Nanobody mutations at the surface of a BrnT family toxin

A tryptophan, set among hydrophobic strand residues and flanked by glutamates, marks the site studied here on a bacterial BrnT family toxin.

Target sequence: MKFEWDEKKNLSNIKKHGISFEEAAFAFSDKEAIAIIDEEHSKNEERWILLGRIKIHGIIVVVYTERIFGEIESIRIISIRKADKNEQKQYIDRLGGI

Starting nanobody: EVQLVESGGGLVQPGRSLTLSCAASGFTSSIGVRGWYRQAPGKQRELVALISILRTEYADSVKGRFTISRDNAKNSIYLQMNSLRPEDTALYYCAKFYRYFGGMRESDVDYWGQGTQVTVSS

Predicted structure:
Amino acid sequence: MKFEWDEKKNLSNIKKHGISFEEAAFAFSDKEAIAIIDEEHSKNEERWILLGRIKIHGIIVVVYTERIFGEIESIRIISIRKADKNEQKQYIDRLGGI
Amino acid sequence: EVQLVESGGGLVQPGRSLTLSCAASGFTSSIGVRGWYRQAPGKQRELVALISILRTEYADSVKGRFTISRDNAKNSIYLQMNSLRPEDTALYYCAKFYRYFGGMRESDVDYWGQGTQVTVSS
Repeated sequence: MKFEWDEKKNLSNIKKHGISFEEAAFAFSDKEAIAIIDEEHSKNEERWILLGRIKIHGIIVVVYTERIFGEIESIRIISIRKADKNEQKQYIDRLGGI
Repeated sequence: EVQLVESGGGLVQPGRSLTLSCAASGFTSSIGVRGWYRQAPGKQRELVALISILRTEYADSVKGRFTISRDNAKNSIYLQMNSLRPEDTALYYCAKFYRYFGGMRESDVDYWGQGTQVTVSS
């Protein structure tokens, strides 16, 4: 699995949130992660929101898209932050519940 | 508007193999969360396999025999069905989800294909 991002956005994210995009990439290895389409921002391509755990920062929120260039598939990380209380509860519940 | 079109169904003998395809249209390059369901005569529709960027999942009845895969360039998913059995006879549906979490239910599907028939008999 390959990752890409805007390095200027990565540096900004480190300053704002103390989390790098390199660290956030590990959330994609979390077997308990959940993902939800970001309908509001899915105009020209599907934008997704991943709720996943990483060891140093706990549960984080990762905004991403899937990118395809020929046969190369990658994840483009757009932004990250720590999960708020409601998002942490959603992750812990994991079923999303009817 | 998202459209899902299945193909590759047919009549096959037990022990043979078949590959189903599902092409999607109506959105850009993302596969997202896609899956295969099947419905045998007189039974409820059941999950067969699921694929996302995070992981793949399989129903216990097909593990080791069926493989889900994707081709992002063709915006398509596939189901490779090996060692087919009469109980695999069903109408197979492609599905797309706008959410992914454990225990995906039929009611969680956002878009369905029309289905492709697979019949396994002597």

All structures and binding effects came from computational prediction, with nothing measured. Numbering runs sequentially along each chain, and residues belong to the nanobody unless assigned to the target.

In the starting design, the first lead, CDR1 lay against that tryptophan, target Trp48. CDR2 covered a hydrophobic patch, and CDR3 paired its backbone with a target strand. Each mutant was built from the current lead and compared with it.

1. Ser30Thr/Arg55Ala/Phe101His was predicted to bind far worse. Ser30 had hydrogen-bonded to target Glu46, Arg55 had bonded to the target backbone, and Phe101 had rested on target Ile34 and Arg94. No reliable pose emerged to show which change mattered.

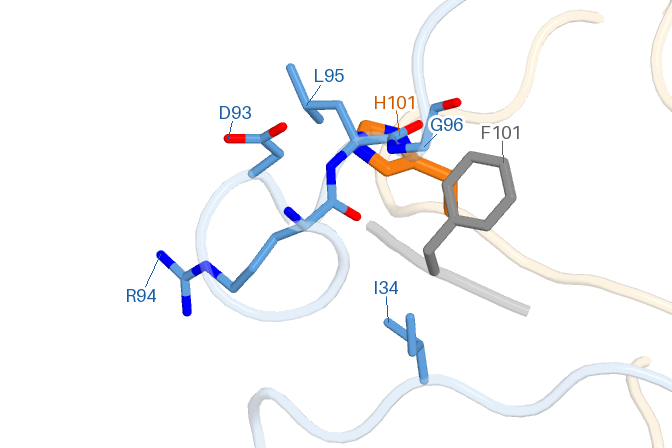
Phe101His is overlaid on the earlier pose near target Ile34 and Arg94, with the old side chain gray, the new one orange and target residues blue. Here and below, any dashes link polar atoms that lie close in one sampled model; the text follows the consensus of the predictions, so the two can differ.

2. Arg99Tyr/Gly102Ile was computed to be strongly unfavorable. In CDR3, Arg99 had lain against target Ile36, while Gly102 grazed target Arg94. Added bulk may have disturbed the loop, but the mutant could not be placed with confidence.

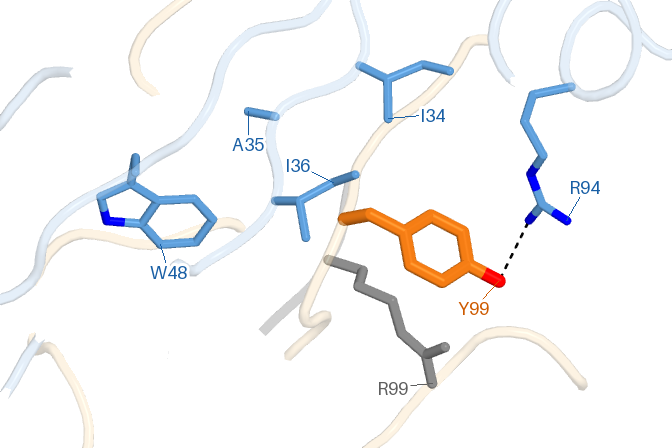
Arg99Tyr is shown near target Ile34, Ile36 and Trp48.

3. Gly32Ala/Ile53Val/Phe97Tyr was predicted to destabilize the complex greatly. Ile53 had packed against target Tyr64 and Ile75, and valine offers one carbon less to that patch. Gly32 and Phe97 had only brushed target Trp48. The new contacts were uncertain.

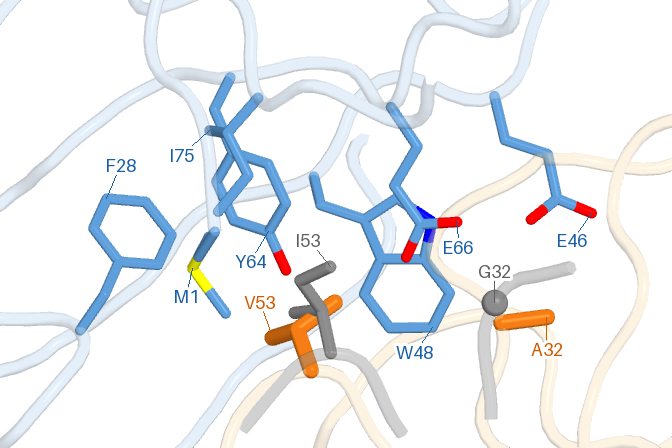
Ile53Val and Gly32Ala are overlaid on the earlier pose near target Trp48, Tyr64 and Ile75.

4. For Ser30Arg/Gly32Val/Leu54Ile, much worse binding was predicted, with no dependable pose. Two small CDR1 residues near target Glu46 grew, possibly crowding the site. Isoleucine also moved the branch point of Leu54, which had nestled against target Phe28, Ala33 and Leu50.

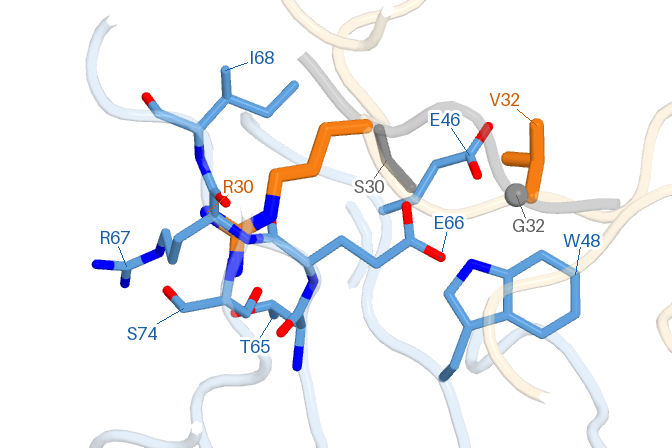
Ser30Arg and Gly32Val are overlaid on the earlier pose near target Glu46, Trp48 and Glu66.

5. Gly32Ser/Tyr98Val/Phe101Tyr was computed to be highly unfavorable. Tyr98 had held target Ile37 through both a backbone hydrogen bond and packing. Valine may have covered it less well, but without a trustworthy pose, serine at position 32 was equally suspect.

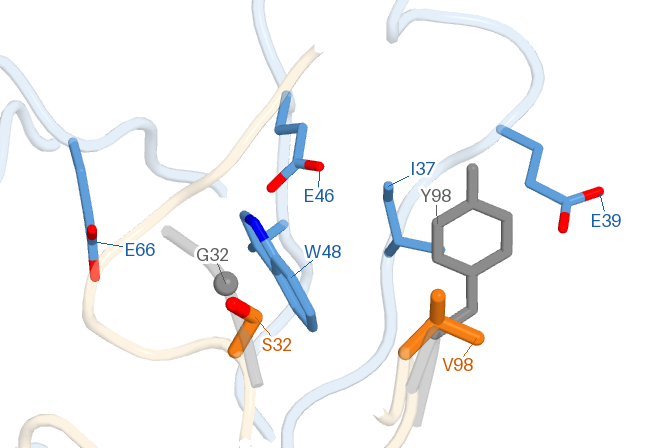
Tyr98Val and Gly32Ser appear with target Ile37, Trp48 and Glu66.

6. Arg55Gly/Tyr98Lys/Arg99Ile was predicted to bind much worse. Glycine removed the side chain that had bonded to the backbone of target Asp30, Lys31 and Ala33, while the residues covering target Ile36 and Ile37 both changed. The resulting arrangement was unresolved.

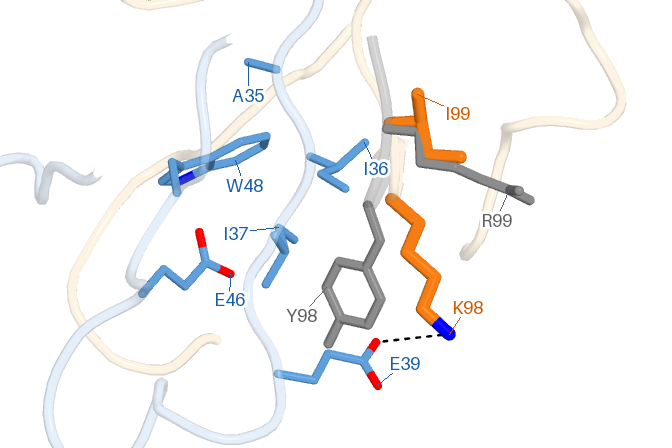
Tyr98Lys and Arg99Ile appear with target Ile36, Ile37 and Glu39.

7. With Ile53Asp/Tyr98Ile/Phe101Ile, severe destabilization was predicted, and no convincing pose formed. Aspartate put a charge where Ile53 had met hydrophobic target residues, a plausible cost, while CDR3 lost two contacting rings.

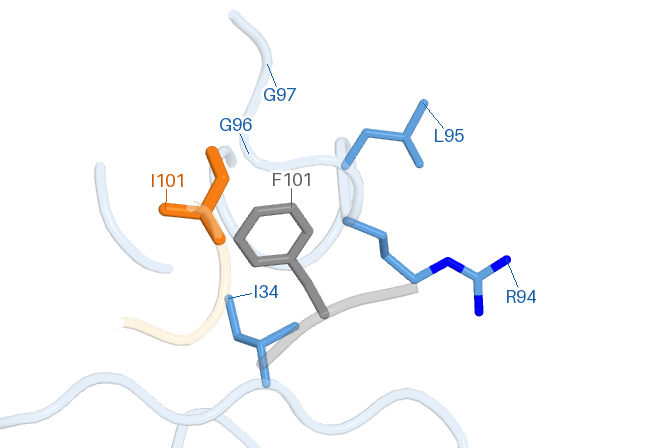
Phe101Ile is overlaid on the earlier pose near target Ile34 and Arg94.

8. Phe101Tyr/Asp110Ser was predicted to bind better and became the current lead. Tyrosine kept the packing against target Ile34 and Arg94, and position 110 had no lasting target contact before or after. Elsewhere, Gly32 gained a backbone hydrogen bond to target Glu66. The benefit may have been indirect, and neither mutation could be credited alone.

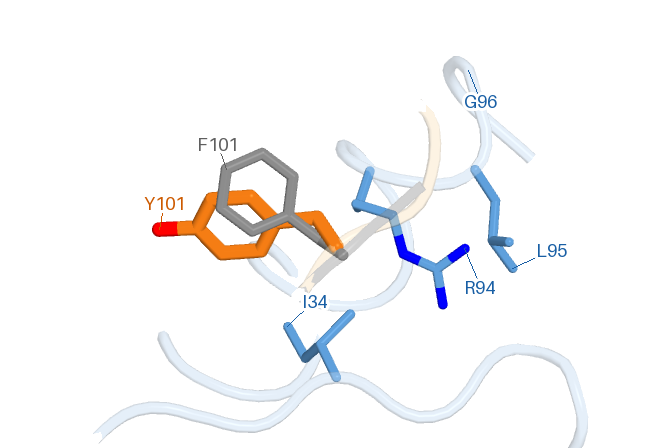
Phe101Tyr is shown beside target Ile34 and Arg94.

9. Tyr98Leu/Arg99Ile/Gly102Pro was computed to be favorable, and all three mutations were carried forward. Leu98 and Ile99 preserved the contacts with target Ile37 and Ile36, respectively. Pro102 newly packed against target Glu32 and may have stiffened the loop. This apparently outweighed losing Arg55's bond to target Ala33 and Tyr101's contact with target Ile34.

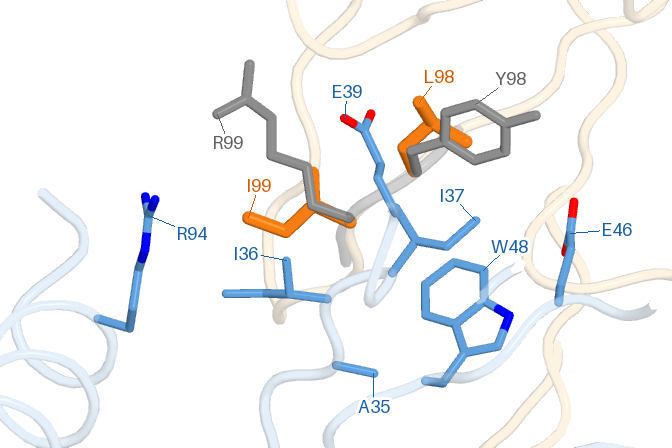
Tyr98Leu and Arg99Ile are shown beside target Ile36 and Ile37.

10. Tyr100Arg/Tyr101Val was predicted to bind far worse. Arg100 kept the backbone bond to target Ala35, and Val101 touched target Ile34 and Arg94. The cost may have arisen farther away: despite some new packing, Ser30 lost its bond to target Glu46, and CDR2 lost contacts with target Phe28 and Ile75.

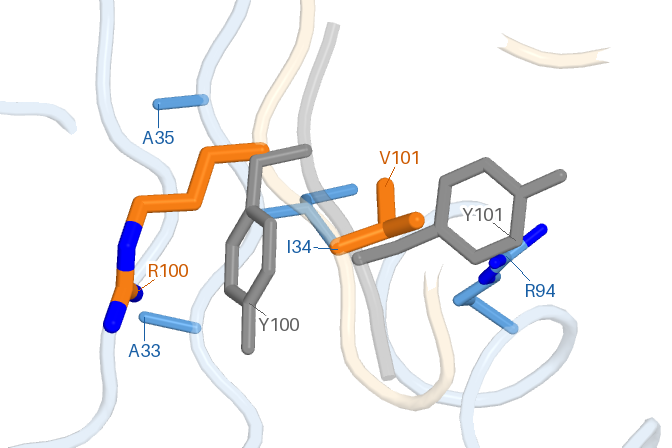
Tyr100Arg and Tyr101Val appear with target Ile34, Ala35 and Arg94.

11. Tyr101Asn/Pro102Arg was computed to be unfavorable. Asn101 hydrogen-bonded to target Arg94, while Arg102 formed a salt bridge with target Glu32 and bonded to the backbone of target Leu95. These gains perhaps failed to repay the loss of the aromatic ring, proline's rigidity and framework Arg70's salt bridge to target Glu66.

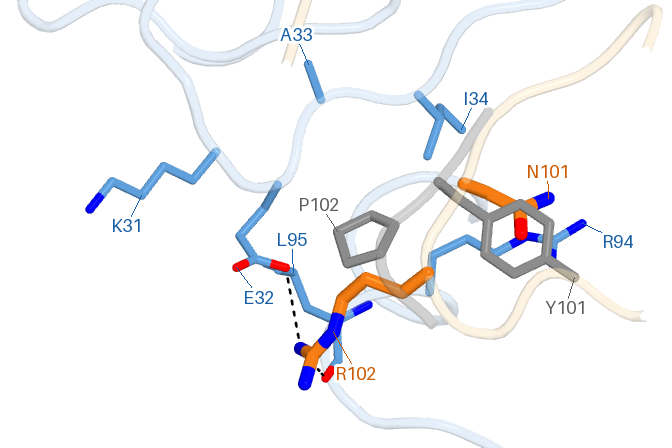
Pro102Arg and Tyr101Asn appear with target Glu32, Arg94 and Leu95.

12. Gly32Pro/Phe97His/Tyr101Phe was predicted to destabilize the complex sharply. Contacts at positions 97 and 101 were unchanged. Pro32 leaned on target Trp48 but lost the backbone bond to target Glu66, consistent with proline's lack of an amide hydrogen. Ser30's bond to target Glu46 also disappeared.

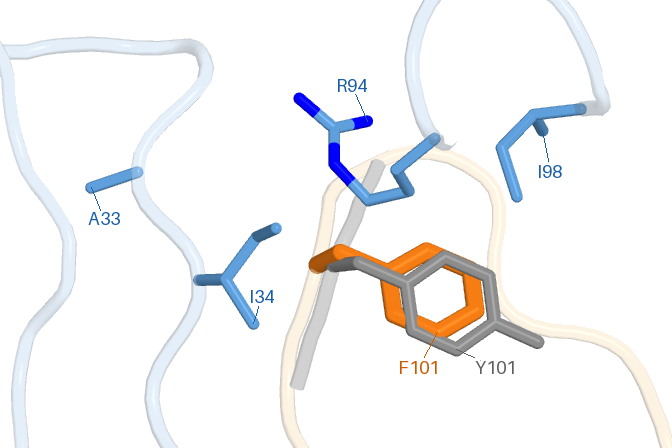
Tyr101Phe is shown near target Ile34 and Arg94.

13. For Ser30Lys/Leu98Ile/Ile99Leu, the prediction was far worse binding. The swapped CDR3 isomers kept their strand contacts, but Lys30 lost serine's contacts with target Glu46 and Glu66, and Arg70's bridge to target Glu66 broke. A positive charge near glutamates did not guarantee a salt bridge.

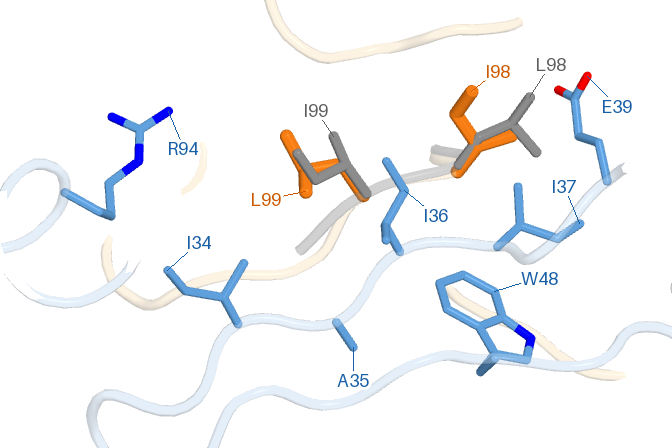
Leu98Ile and Ile99Leu are shown beside target Ile36 and Ile37.

14. Ile31Leu/Gly32Ser/Pro102Gly was computed to be very unfavorable. Leu31 made no lasting contact, and Gly102 gave up the packing against target Glu32. Like proline before it, Ser32 met target Trp48 while CDR1's bonds to target Glu66 and Glu46 vanished, suggesting little room for a side chain there.

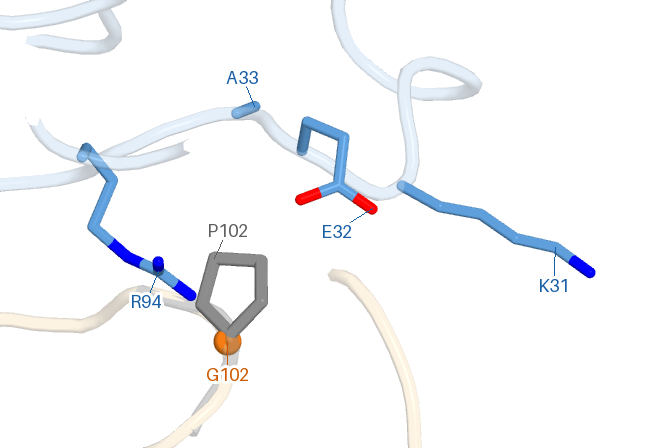
Pro102Gly is shown near target Glu32 and Arg94.

15. Val33Tyr/Lys96Tyr/Ile99Leu was predicted to destabilize the complex heavily, leaving no credible pose. Val33 had sat against target Trp48, where tyrosine may have been too large. Replacing Lys96 also removed the charge that had paired with target Glu46.

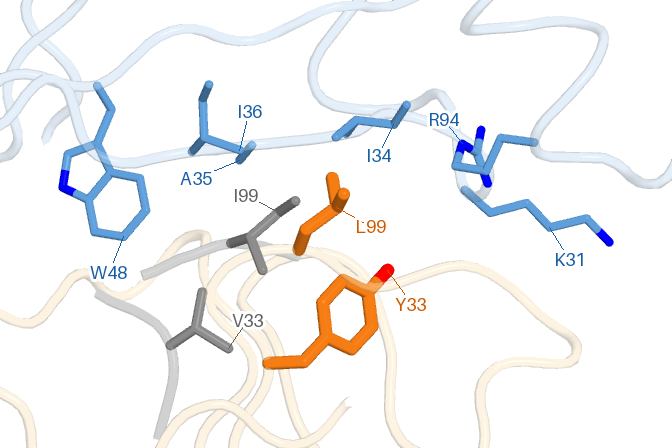
Ile99Leu and Val33Tyr appear with target Ile36 and Trp48.

16. Arg55Trp/Pro102Glu/Arg105Asn was predicted to bind much worse. Tryptophan could hardly reproduce Arg55's bonds to the target backbone, and Glu102 may have repelled target Glu32. Arg105 had made no persistent contact. The pose was too uncertain to check these ideas.

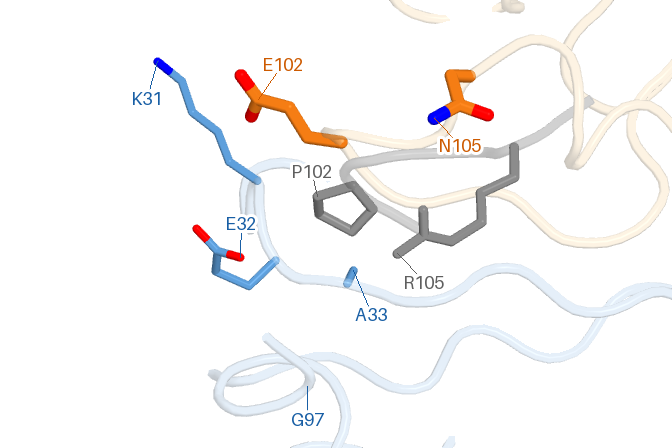
Pro102Glu and Arg105Asn appear with target Lys31 and Glu32.

17. Arg55Gly/Met104Ala/Arg105Ser was computed to be unfavorable. Gly55 lost the contacts with target Asp30 and Lys31, and framework Asn72 stopped packing against target Glu73, although Tyr101 regained target Ile34. Positions 104 and 105 had no stable target contacts either way, so any effect from them was probably indirect.

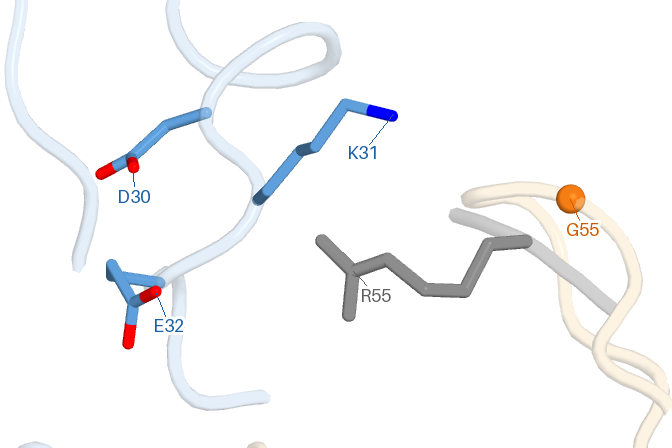
Arg55Gly is shown near target Asp30, Lys31 and Glu32.

18. Arg55Gly/Phe97Leu/Leu98Lys was predicted to stabilize the complex and became the current lead. Lys98 kept the backbone bond and packing with target Ile37 and added a salt bridge to target Glu39. Leu97, like phenylalanine, only skimmed target Trp48. Leu54 and Tyr101 regained target Ala33 and Ile34, respectively, while position 55 disengaged and two framework contacts lapsed. The new bridge plausibly helped, but mutant 6 had also carried Gly55 and Lys98, so the surrounding sequence seemed to matter.

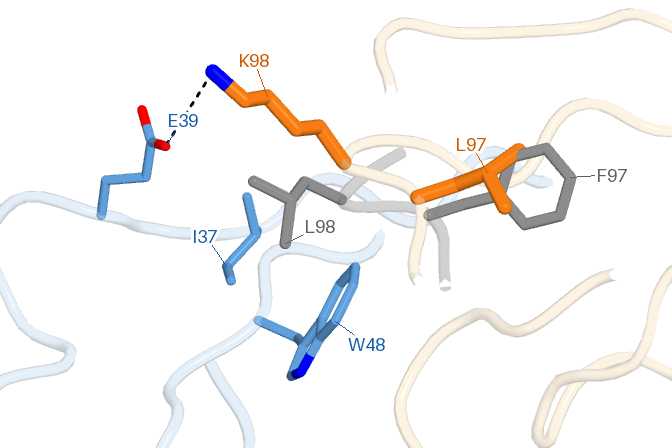
Leu98Lys and Phe97Leu appear with target Ile37, Glu39 and Trp48.

Mutant 18 was the best design overall and was predicted to bind far better than the start, with a confidently modelled interface. It carried Arg55Gly/Phe97Leu/Tyr98Lys/Arg99Ile/Phe101Tyr/Gly102Pro/Asp110Ser.

Final sequence: EVQLVESGGGLVQPGRSLTLSCAASGFTSSIGVRGWYRQAPGKQRELVALISILGTEYADSVKGRFTISRDNAKNSIYLQMNSLRPEDTALYYCAKLKIYYPGMRESDVSYWGQGTQVTVSS

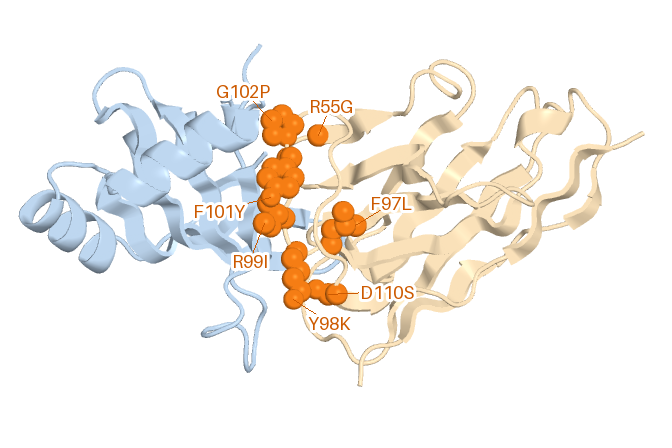
The final complex is shown with the target pale blue, the nanobody pale orange and side chains that differ from the start as orange spheres.

Because mutations always came in groups, preferences at single positions remained inferences. The predictions favored a CDR3 whose backbone at positions 98 and 100 paired with target Ile37 and Ala35. The best combination had Lys98 reaching across target Ile37 to target Glu39, aliphatic Ile99 against target Ile36, tyrosines at 100 and 101, and Pro102 against target Glu32.

They also favored keeping hydrophobic Val33 against target Trp48, and Ile53 and Leu54 on the patch around target Phe28. Lys96 and Arg70 supplied positive charges for target Glu46 and Glu73, while Arg55 was dispensable in at least one setting. The predictions argued against enlarging Ser30 or Gly32, placing acidic residues at 53 or 102, and giving up the tyrosine at 101, even in exchange for extra polar contacts.